The target was the catalytic subunit of bacterial molybdopterin synthase: MKITCLQVNPTMYHLIQQIKKHPDYHQCGMILCHEGVVRQTSICGKKVSRLRVDVNTGALQKIIAHYQAKPGIVDVLVEIYEQVDLNVGDTIMFLVVAGDVRDNVIETLTEALNDIKTSVTTKTEYYAE

The starting binder was an antibody Fv: VH: DVQLQESGPSLVKPSQTLSLTCSVTGDSDVLEQLSWIRKFPGNRLEYMGYVSLIGRTDYNPSLKSRISITRDTSKNQYYLDLNSVTTEDTATYYCANYYFYYWGQGTLVTVSA VL: DIVLTQSPATLSVTPGNSVSLSCRASQSVEGLLHWYQQKSHESPRLLIKYATRRISGIPSRFRGRGRGTRFRLSINSVETEDFGMYFCQQSSGDTLTFGGGTKLEIK

This is the structural model for those sequences.
């Protein structure tokens, strides 16, 4: 008996492959990827044991749509792990921006990430000890 | 070169659950963000919902109490369940990829006694 | 929900002539308006994303314009393969919605 385990592809692989299926993929000169992870130390210096994220879905959809429509942008993809406990080192979110040229892509990723962090996500940190 | 195909019963009785499968071929190791759309008699299209690459769902509010979209990632299959159907749910049902660029051929589901 | 109103409901045209199809949104969708063609017994076909971006492989006779609440799809020199239904769709609101469609008939 032979059991073959298929290689499990990570979520970022699927996001990139989804972009490559975009009908305008030929216009892409850059795909820029951000993966947010749970740090061991919070901004205030406390040791984090786990993190939970809540997402305002309406706000998220509007932010994605806004940046997807910007000139030079092919796509903006976001996946956020919400309403589950995340351990230190776990992924919080993926943000992927594909577009024609570097300046457009980098600017879009920066602005979209900031908008998501300020308007979409609410984080609850749980501390060790 | 992705292909999508809907399958399931063409006739469902009122009050039952409508269950459809979308099978994705042509790219077997790649998951999809997969959407369901339906077209009523009279050519009205309605977005129903999607399931994301990490399994999050988003549903049309008009259907939220009755709809479930799930998947089997090992089979690259996506499922639509619509509970408590009425004759108003008679429509052609489509699955489509994230960009609404690849569509299945559609399957007509009639709800009648 | 954002309501999309397409007009006219039906257009009859002789091949070779040009047409313009209208889509009006009940509130601003900015540039987040997309156009589809659906021929009899076929699935919808994406033509234009973001009001003006023609999808790869779509003939240049298809042109989209508009922003905010008023959008148009123009077809220059209509060909016999162009008849069918045309739908607009918005992606700005809390849920995606489609217009009621315009039927293009070859006369």
């Amino acid at each position: 008996m032979k059991i073959t385990c298929l290689q499990v592809n990570p979520t970022m692989y699927h996001l990139i492959q989804q972009i490559k299926k975009h009908p305008d993929y030929h216009q892409c000169g850059m795909i820029l990827c951000h993966e947010g992870v749970v740090r061991q130390t919070s901004i205030c210096g406390k040791k984090v044991s786990r993190l939970r994220v809540d997402v305002n879905t309406g706000a998220l959809q509007k932010i994605i749509a806004h940046y997807q429509a910007k000139p030079g942008i092919v796509d903006v993809l976001v996946e956020i792990y919400e309403q589950v406990d995340l351990n230190v080192g776990d992924t919080i979110m993926f943000l992927v921006v594909a577009g024609d040229v570097r300046d457009n892509v980098i600017e879009t990723l920066t602005e979209a990430l900031n908008d998501i962090k300020t308007s979409v996500t609410t984080k609850t940190e749980y501390y060790a000890e | 070169d992705v292909q999508l195909q809907e399958s399931g019963p063409s006739l469902v009785k009122p009050s039952q659950t409508l269950s459809l499968t979308c099978s994705v071929t042509g790219d077997s190791d790649v998951l999809e963000q997969l959407s369901w759309i339906r077209k009523f008699p009279g050519n009205r299209l309605e977005y129903m919902g999607y399931v994301s690459l990490i399994g999050r769902t988003d549903y049309n509010p008009s259907l939220k109490s009755r709809i479930s979209i799930t998947r089997d990632t090992s089979k690259n299959q996506y499922y639509l369940d619509l509970n408590s159907v009425t004759t108003e749910d008679t429509a052609t049902y489509y699955c489509a990829n994230y960009y609404f660029y690849y569509w299945g051929q559609g399957t007509l589901v009639t709800v009648s006694a | 929900d954002i309501v999309l109103t397409q007009s006219p409901a039906t257009l009859s045209v002789t091949p070779g002539n040009s047409v313009s199809l209208s889509c009006r949104a009940s509130q601003s969708v900015e540039g987040l308006l997309h156009w589809y063609q659906q021929k009899s017994h076929e699935s919808p076909r994406l033509l234009i994303k973001y009001a003006t971006r023609r999808i790869s492989g779509i003939p240049s006779r298809f042109r989209g314009r508009g922003r905010g609440t008023r959008f148009r799809l123009s077809i220059n020199s209509v060909e016999t393969e162009d008849f069918g239904m045309y739908f607009c769709q918005q992606s700005s609101g809390d849920t995606l919605t489609f217009g009621g469609g315009t039927k293009l008939e070859i006369k």

The site combined helical stretches of the target, around Thr11 to Lys21 and Thr57 to Ala69, with strand residues from Val74 to Ile80 and nearby loops. Numbering is sequential along each chain and follows no antibody scheme. However plausible they look, all structures and binding effects here were predicted, not measured.

The first candidate combined heavy-chain Ile54Pro and Tyr101Lys. The CDR-H2 isoleucine had nestled among target Thr11, Glu79, Ile80 and Tyr81, while the CDR-H3 tyrosine rested on target Pro23. It ranked far worse than the parent sequence, meaning the best design so far. The antibody could no longer be placed reliably, so lost packing or a proline-distorted loop were only possible explanations.

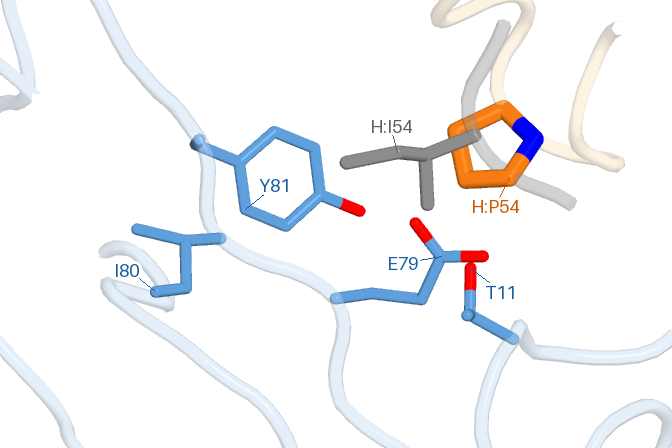
Heavy-chain Ile54Pro overlaid on the parent pose near target Thr11, Glu79, Ile80 and Tyr81, with the old side chain gray, the new orange and target residues blue. Each close-up shows one of several predicted models, with close polar atoms joined by dashes; the description keeps to bonds found in a majority of the models.

Heavy-chain Glu32Gln and Tyr50Ser altered residues that had formed, respectively, a salt bridge to target Lys21 and a hydrogen bond to target Gln61. The pair was predicted to be tolerated, without gain. The serine found no stable partner, but the glutamine met target Leu15 and Leu77 and hydrogen-bonded to Gln18, Val78 and Glu79, perhaps compensating.

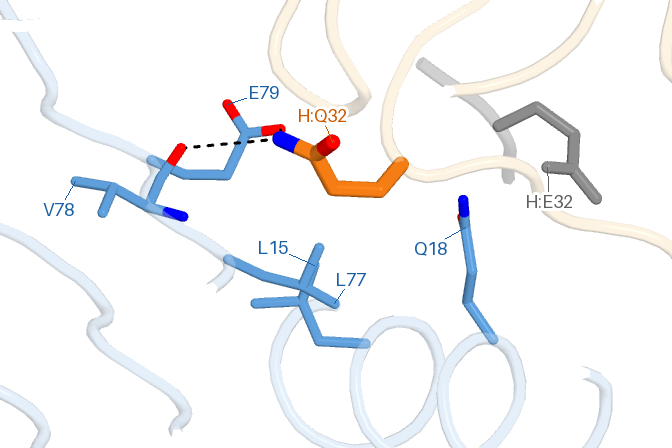
Heavy-chain Glu32Gln near target Leu15, Gln18, Leu77, Val78 and Glu79, with the parent overlaid on the new pose.

Heavy-chain Tyr98Leu removed a CDR-H3 ring that lay against target Gln18 and Leu77 and hydrogen-bonded to Gln68. The ranking hardly moved. Leucine made no lasting contact, though a new hydrogen bond from heavy-chain Gln33 to target Gln18 may have offset that.

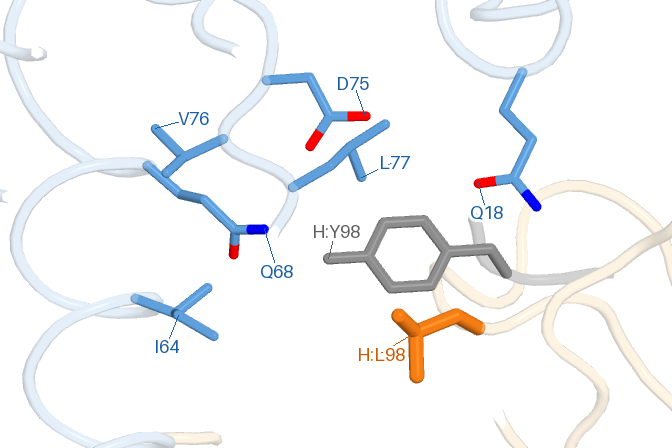
Heavy-chain Tyr98Leu with target Gln18, Gln68, Asp75 and Leu77.

Heavy-chain Tyr98Val put a still smaller residue in place of the same tyrosine. This too ranked level with the parent sequence. Valine kept only the contact with target Gln18, suggesting that the large ring brought little net benefit.

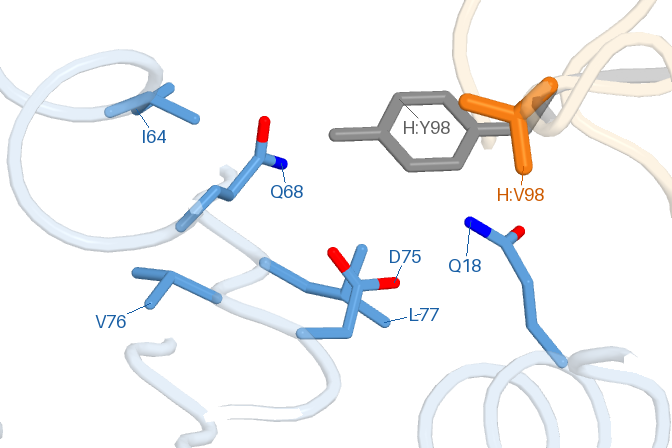
Heavy-chain Tyr98Val with target Gln18, Gln68, Asp75 and Leu77.

Next, heavy-chain Ile54Met, in the patch around target Ile80, was paired with light-chain Tyr50Glu, whose tyrosine had covered target Gln68 and Ala69 and hydrogen-bonded to the former. The predicted loss was large. No dependable model of the complex emerged, and neither replacement could be blamed alone.

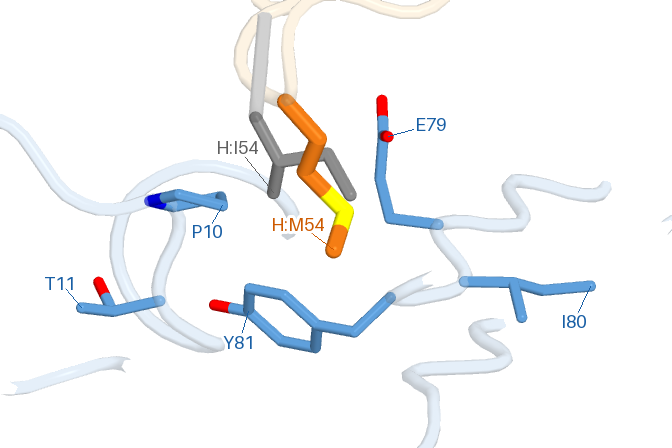
Heavy-chain Ile54Met with target Thr11, Glu79, Ile80 and Tyr81.

Heavy-chain Asp29Leu changed a CDR-H1 residue whose backbone hydrogen-bonded to target Asn9. Predicted binding was essentially unchanged. Leucine merely grazed target His14, so neither side chain seemed to contribute much.

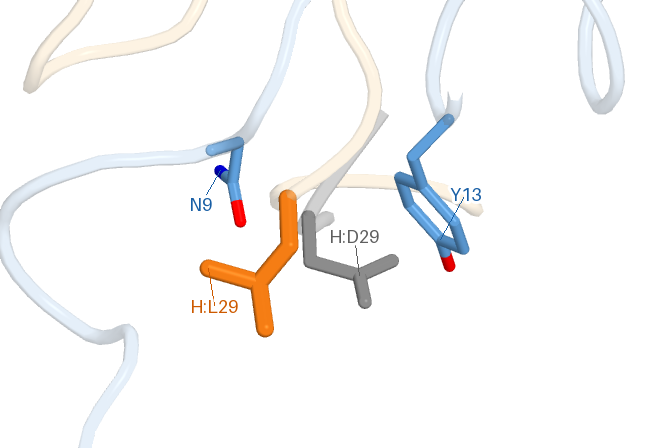
Heavy-chain Asp29Leu with target Asn9 and Tyr13.

In CDR-L3, light-chain Asp94Tyr replaced an aspartate just within reach of target Lys62. The candidate ranked about the same, and the starting design remained the parent sequence. Tyrosine settled against target Gly58, apparently to little effect.

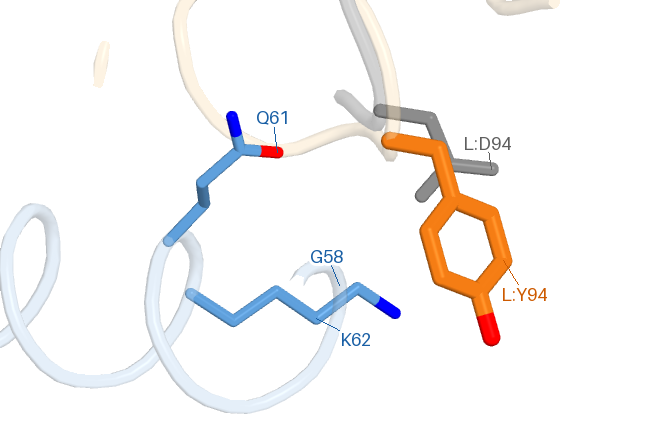
Light-chain Asp94Tyr with target Gly58, Gln61 and Lys62.

Heavy-chain Glu32Phe exchanged the glutamate paired with target Lys21 for an aromatic ring. It was predicted to bind far better and became the parent sequence. The phenylalanine only brushed target Gln18 and Lys21, so direct contact did not explain the gain. Elsewhere, heavy-chain Gln33 hydrogen-bonded to target Gln18 as heavy-chain Tyr98 and Tyr99 let go of it. Heavy-chain Leu53 reached target Thr11, and heavy-chain Tyr102 bonded to the target Lys21 backbone. The ring may have helped the surrounding loops settle differently.

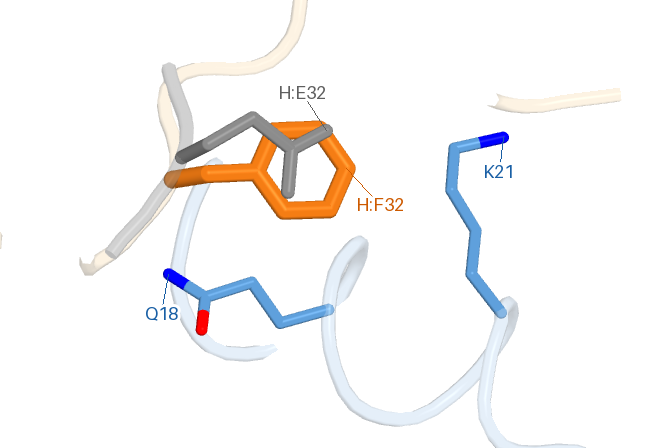
Heavy-chain Glu32Phe with target Gln18 and Lys21.

Heavy-chain Asp58Tyr then came with light-chain Tyr50Gln. The aspartate had hydrogen-bonded to target Gln61, and the tyrosine had engaged target Gln68 and Ala69. Together they were predicted to be advantageous, and both were carried forward. The new ring lay across target Thr57 and Gln61, while the glutamine stayed against target Ala69 and bonded to the Gln68 backbone. Light-chain Lys49 also gained a hydrogen bond to the target Val74 backbone. Added packing, a closer light-chain fit or both could have been responsible.

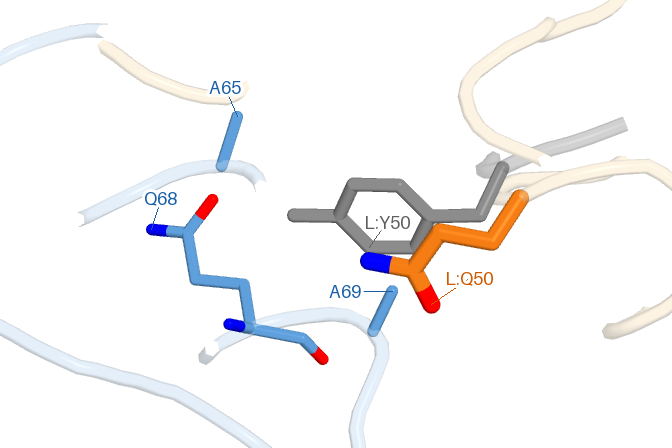
Light-chain Tyr50Gln with target Ala65, Gln68 and Ala69.

Heavy-chain Val30Ile enlarged a side chain touching target Gln17 and Lys21. It ranked neither better nor worse and was not kept. Isoleucine met the same partners, its extra carbon apparently finding nothing new.

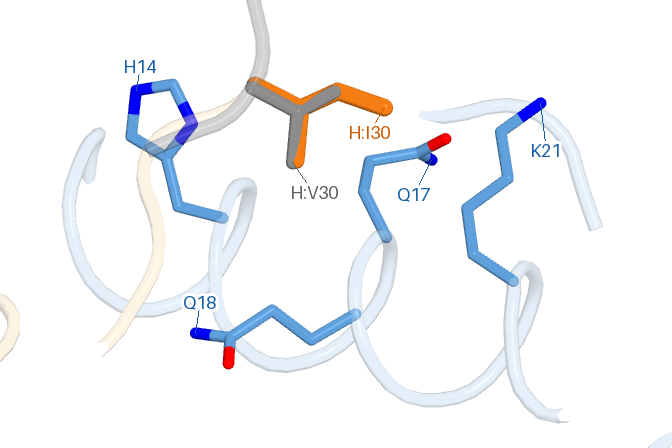
Heavy-chain Val30Ile with target His14, Gln17, Gln18 and Lys21.

Heavy-chain Tyr102Pro replaced the tyrosine bonded to the target Lys21 backbone. This was predicted to be severely damaging. Proline held no consistent contact, and heavy-chain Asp27 and Val30 also lost their packing against that lysine. Proline's constrained backbone may have reshaped CDR-H3 and disturbed its neighbors.

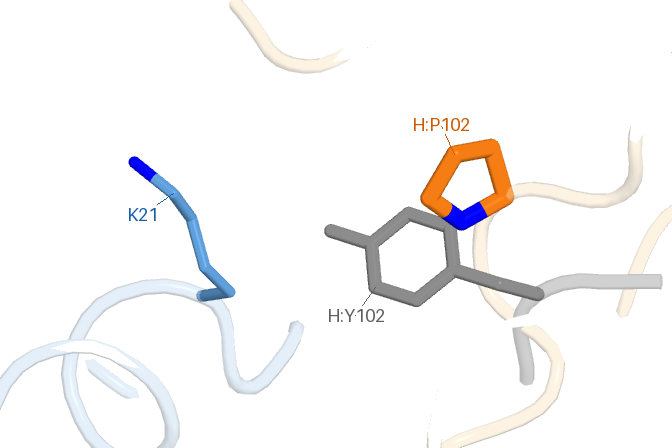
Heavy-chain Tyr102Pro with target Lys21.

Another candidate carried heavy-chain Gln33Arg and Tyr50Arg. The glutamine by now only skimmed target Gln18 and Glu79, whereas the tyrosine both packed against and hydrogen-bonded to target Gln61. It ranked far worse. Heavy-chain Arg33 formed a salt bridge with target Glu79, but heavy-chain Arg50 scarcely reached target Gln61, and heavy-chain Arg56 and Tyr58 lost hold of target Thr57. Two added positive charges may have unsettled CDR-H2 more than the salt bridge could repay.

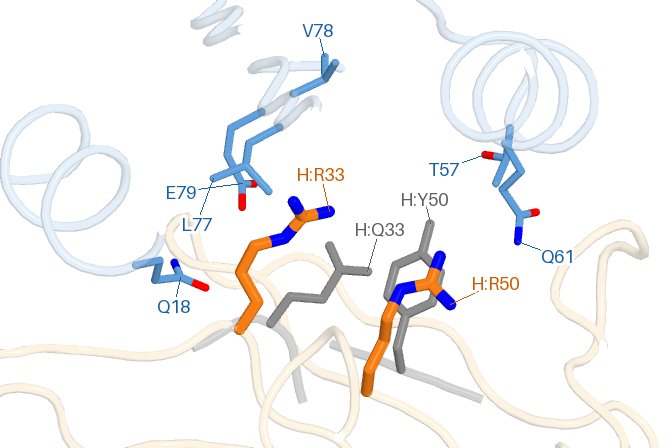
Heavy-chain Gln33Arg and Tyr50Arg with target Gln18, Thr57, Gln61 and Glu79.

Heavy-chain Tyr50His and Tyr99His shrank two rings, one on target Gln61 and the other on target His22 and Pro23. A large predicted loss followed. The first histidine had no steady partner, and the second made only glancing contact with target Gln68, Asp75 and Leu77. The earlier tolerance of serine at heavy-chain position 50 cast suspicion on position 99, although that candidate had a different background.

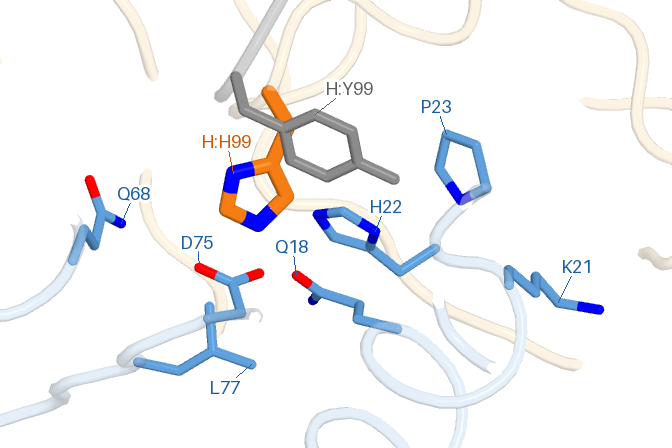
Heavy-chain Tyr99His with target His22, Pro23, Gln68, Asp75 and Leu77.

Heavy-chain Tyr101Asp, at the ring resting on target Pro23, was combined with light-chain Ser92Ala, at a serine marginally touching target Lys62. The candidate was predicted to bind much worse. Aspartate hardly met target Pro23, and alanine remained peripheral. Heavy-chain Phe32 picked up target Leu15, Leu77 and Glu79, but packing on target Gln17 and Lys21 was lost elsewhere. A carboxylate is a poor partner for a proline ring, making it the likelier cause, though it was never tested alone.

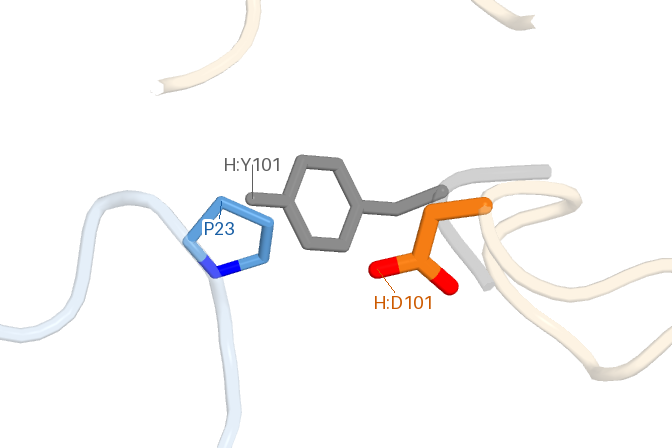
Heavy-chain Tyr101Asp with target Pro23.

Heavy-chain Tyr98His changed a tyrosine that now lay against target Asp75 and Leu77, hydrogen-bonding to the aspartate. It ranked better and became the parent sequence. Histidine preserved those contacts and added packing and a hydrogen bond with target Gln18, while heavy-chain Tyr99 bonded to the target His22 backbone. A compact ring with two nitrogens probably suited the space between two polar partners, which leucine and valine, tried on an earlier parent, could not have bridged.

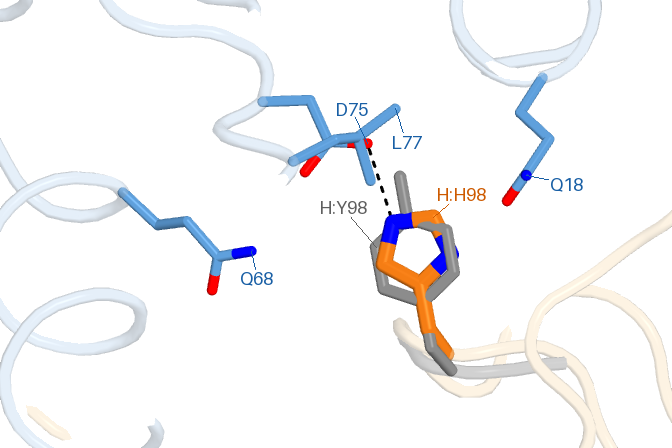
Heavy-chain Tyr98His with target Gln18, Gln68, Asp75 and Leu77.

Heavy-chain Phe32Ser and Tyr99Leu removed one ring from target Gln18 and another from target His22 and Pro23. The result was a predicted loss. Serine made only faint contacts, and leucine still touched target His22 but lacked the hydrogen bond and the Pro23 packing. CDR-H1 contacts also rearranged, and either missing ring could have contributed.

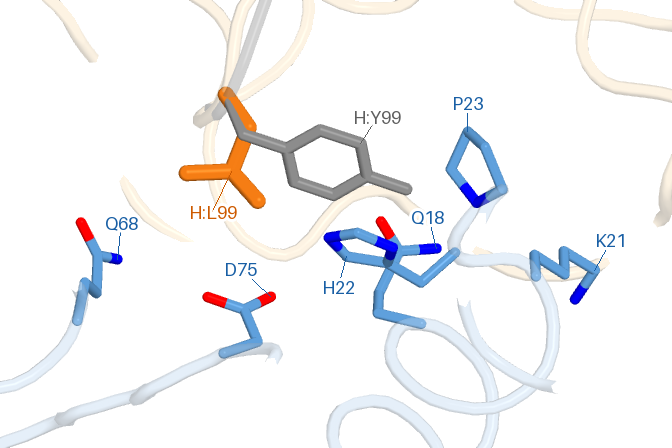
Heavy-chain Tyr99Leu with target Gln18, Lys21, His22 and Pro23.

The best design overall carried heavy-chain Glu32Phe, Asp58Tyr and Tyr98His with light-chain Tyr50Gln. It ranked far better than the start, and its interface was modelled with confidence.

Its sequence was: VH: DVQLQESGPSLVKPSQTLSLTCSVTGDSDVLFQLSWIRKFPGNRLEYMGYVSLIGRTYYNPSLKSRISITRDTSKNQYYLDLNSVTTEDTATYYCANHYFYYWGQGTLVTVSA VL: DIVLTQSPATLSVTPGNSVSLSCRASQSVEGLLHWYQQKSHESPRLLIKQATRRISGIPSRFRGRGRGTRFRLSINSVETEDFGMYFCQQSSGDTLTFGGGTKLEIK

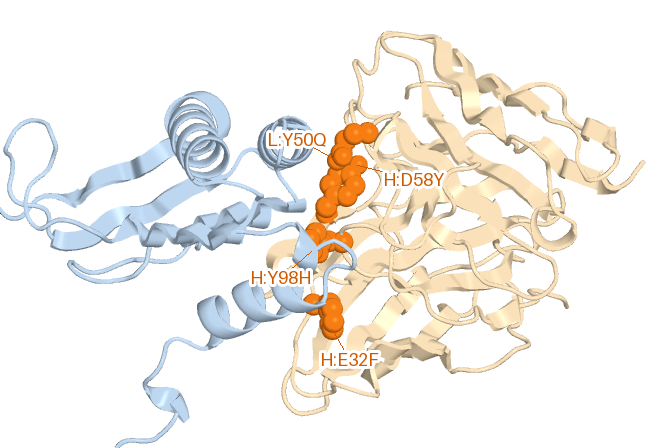
The final complex, with the target pale blue, the binder pale orange and side chains that differ from the start as orange spheres.

For this target, the predictions favored phenylalanine at heavy-chain position 32, beside target Gln18, and histidine at heavy-chain 98, linking target Gln18 and Asp75. They also favored, as a pair, heavy-chain Tyr58 over target Thr57 and Gln61 and a neutral light-chain Gln50 by target Ala69. Much of the remaining interface rested on heavy-chain Tyr99, Tyr101 and Tyr102 along target Lys21 to Pro23, and on hydrophobic heavy-chain Leu53 and Ile54 near target Thr11 and Glu79. Heavy-chain positions 29 and 30 and light-chain 94 accepted the replacements tried without benefit.

The predictions disfavored proline at heavy-chain 102 and, on evidence from paired replacements only, changing heavy-chain Ile54, giving up heavy-chain Tyr99 or Tyr101, or placing arginines at heavy-chain 33 and 50. Overall, they preferred aromatic packing and well-placed hydrogen bonds to added charge.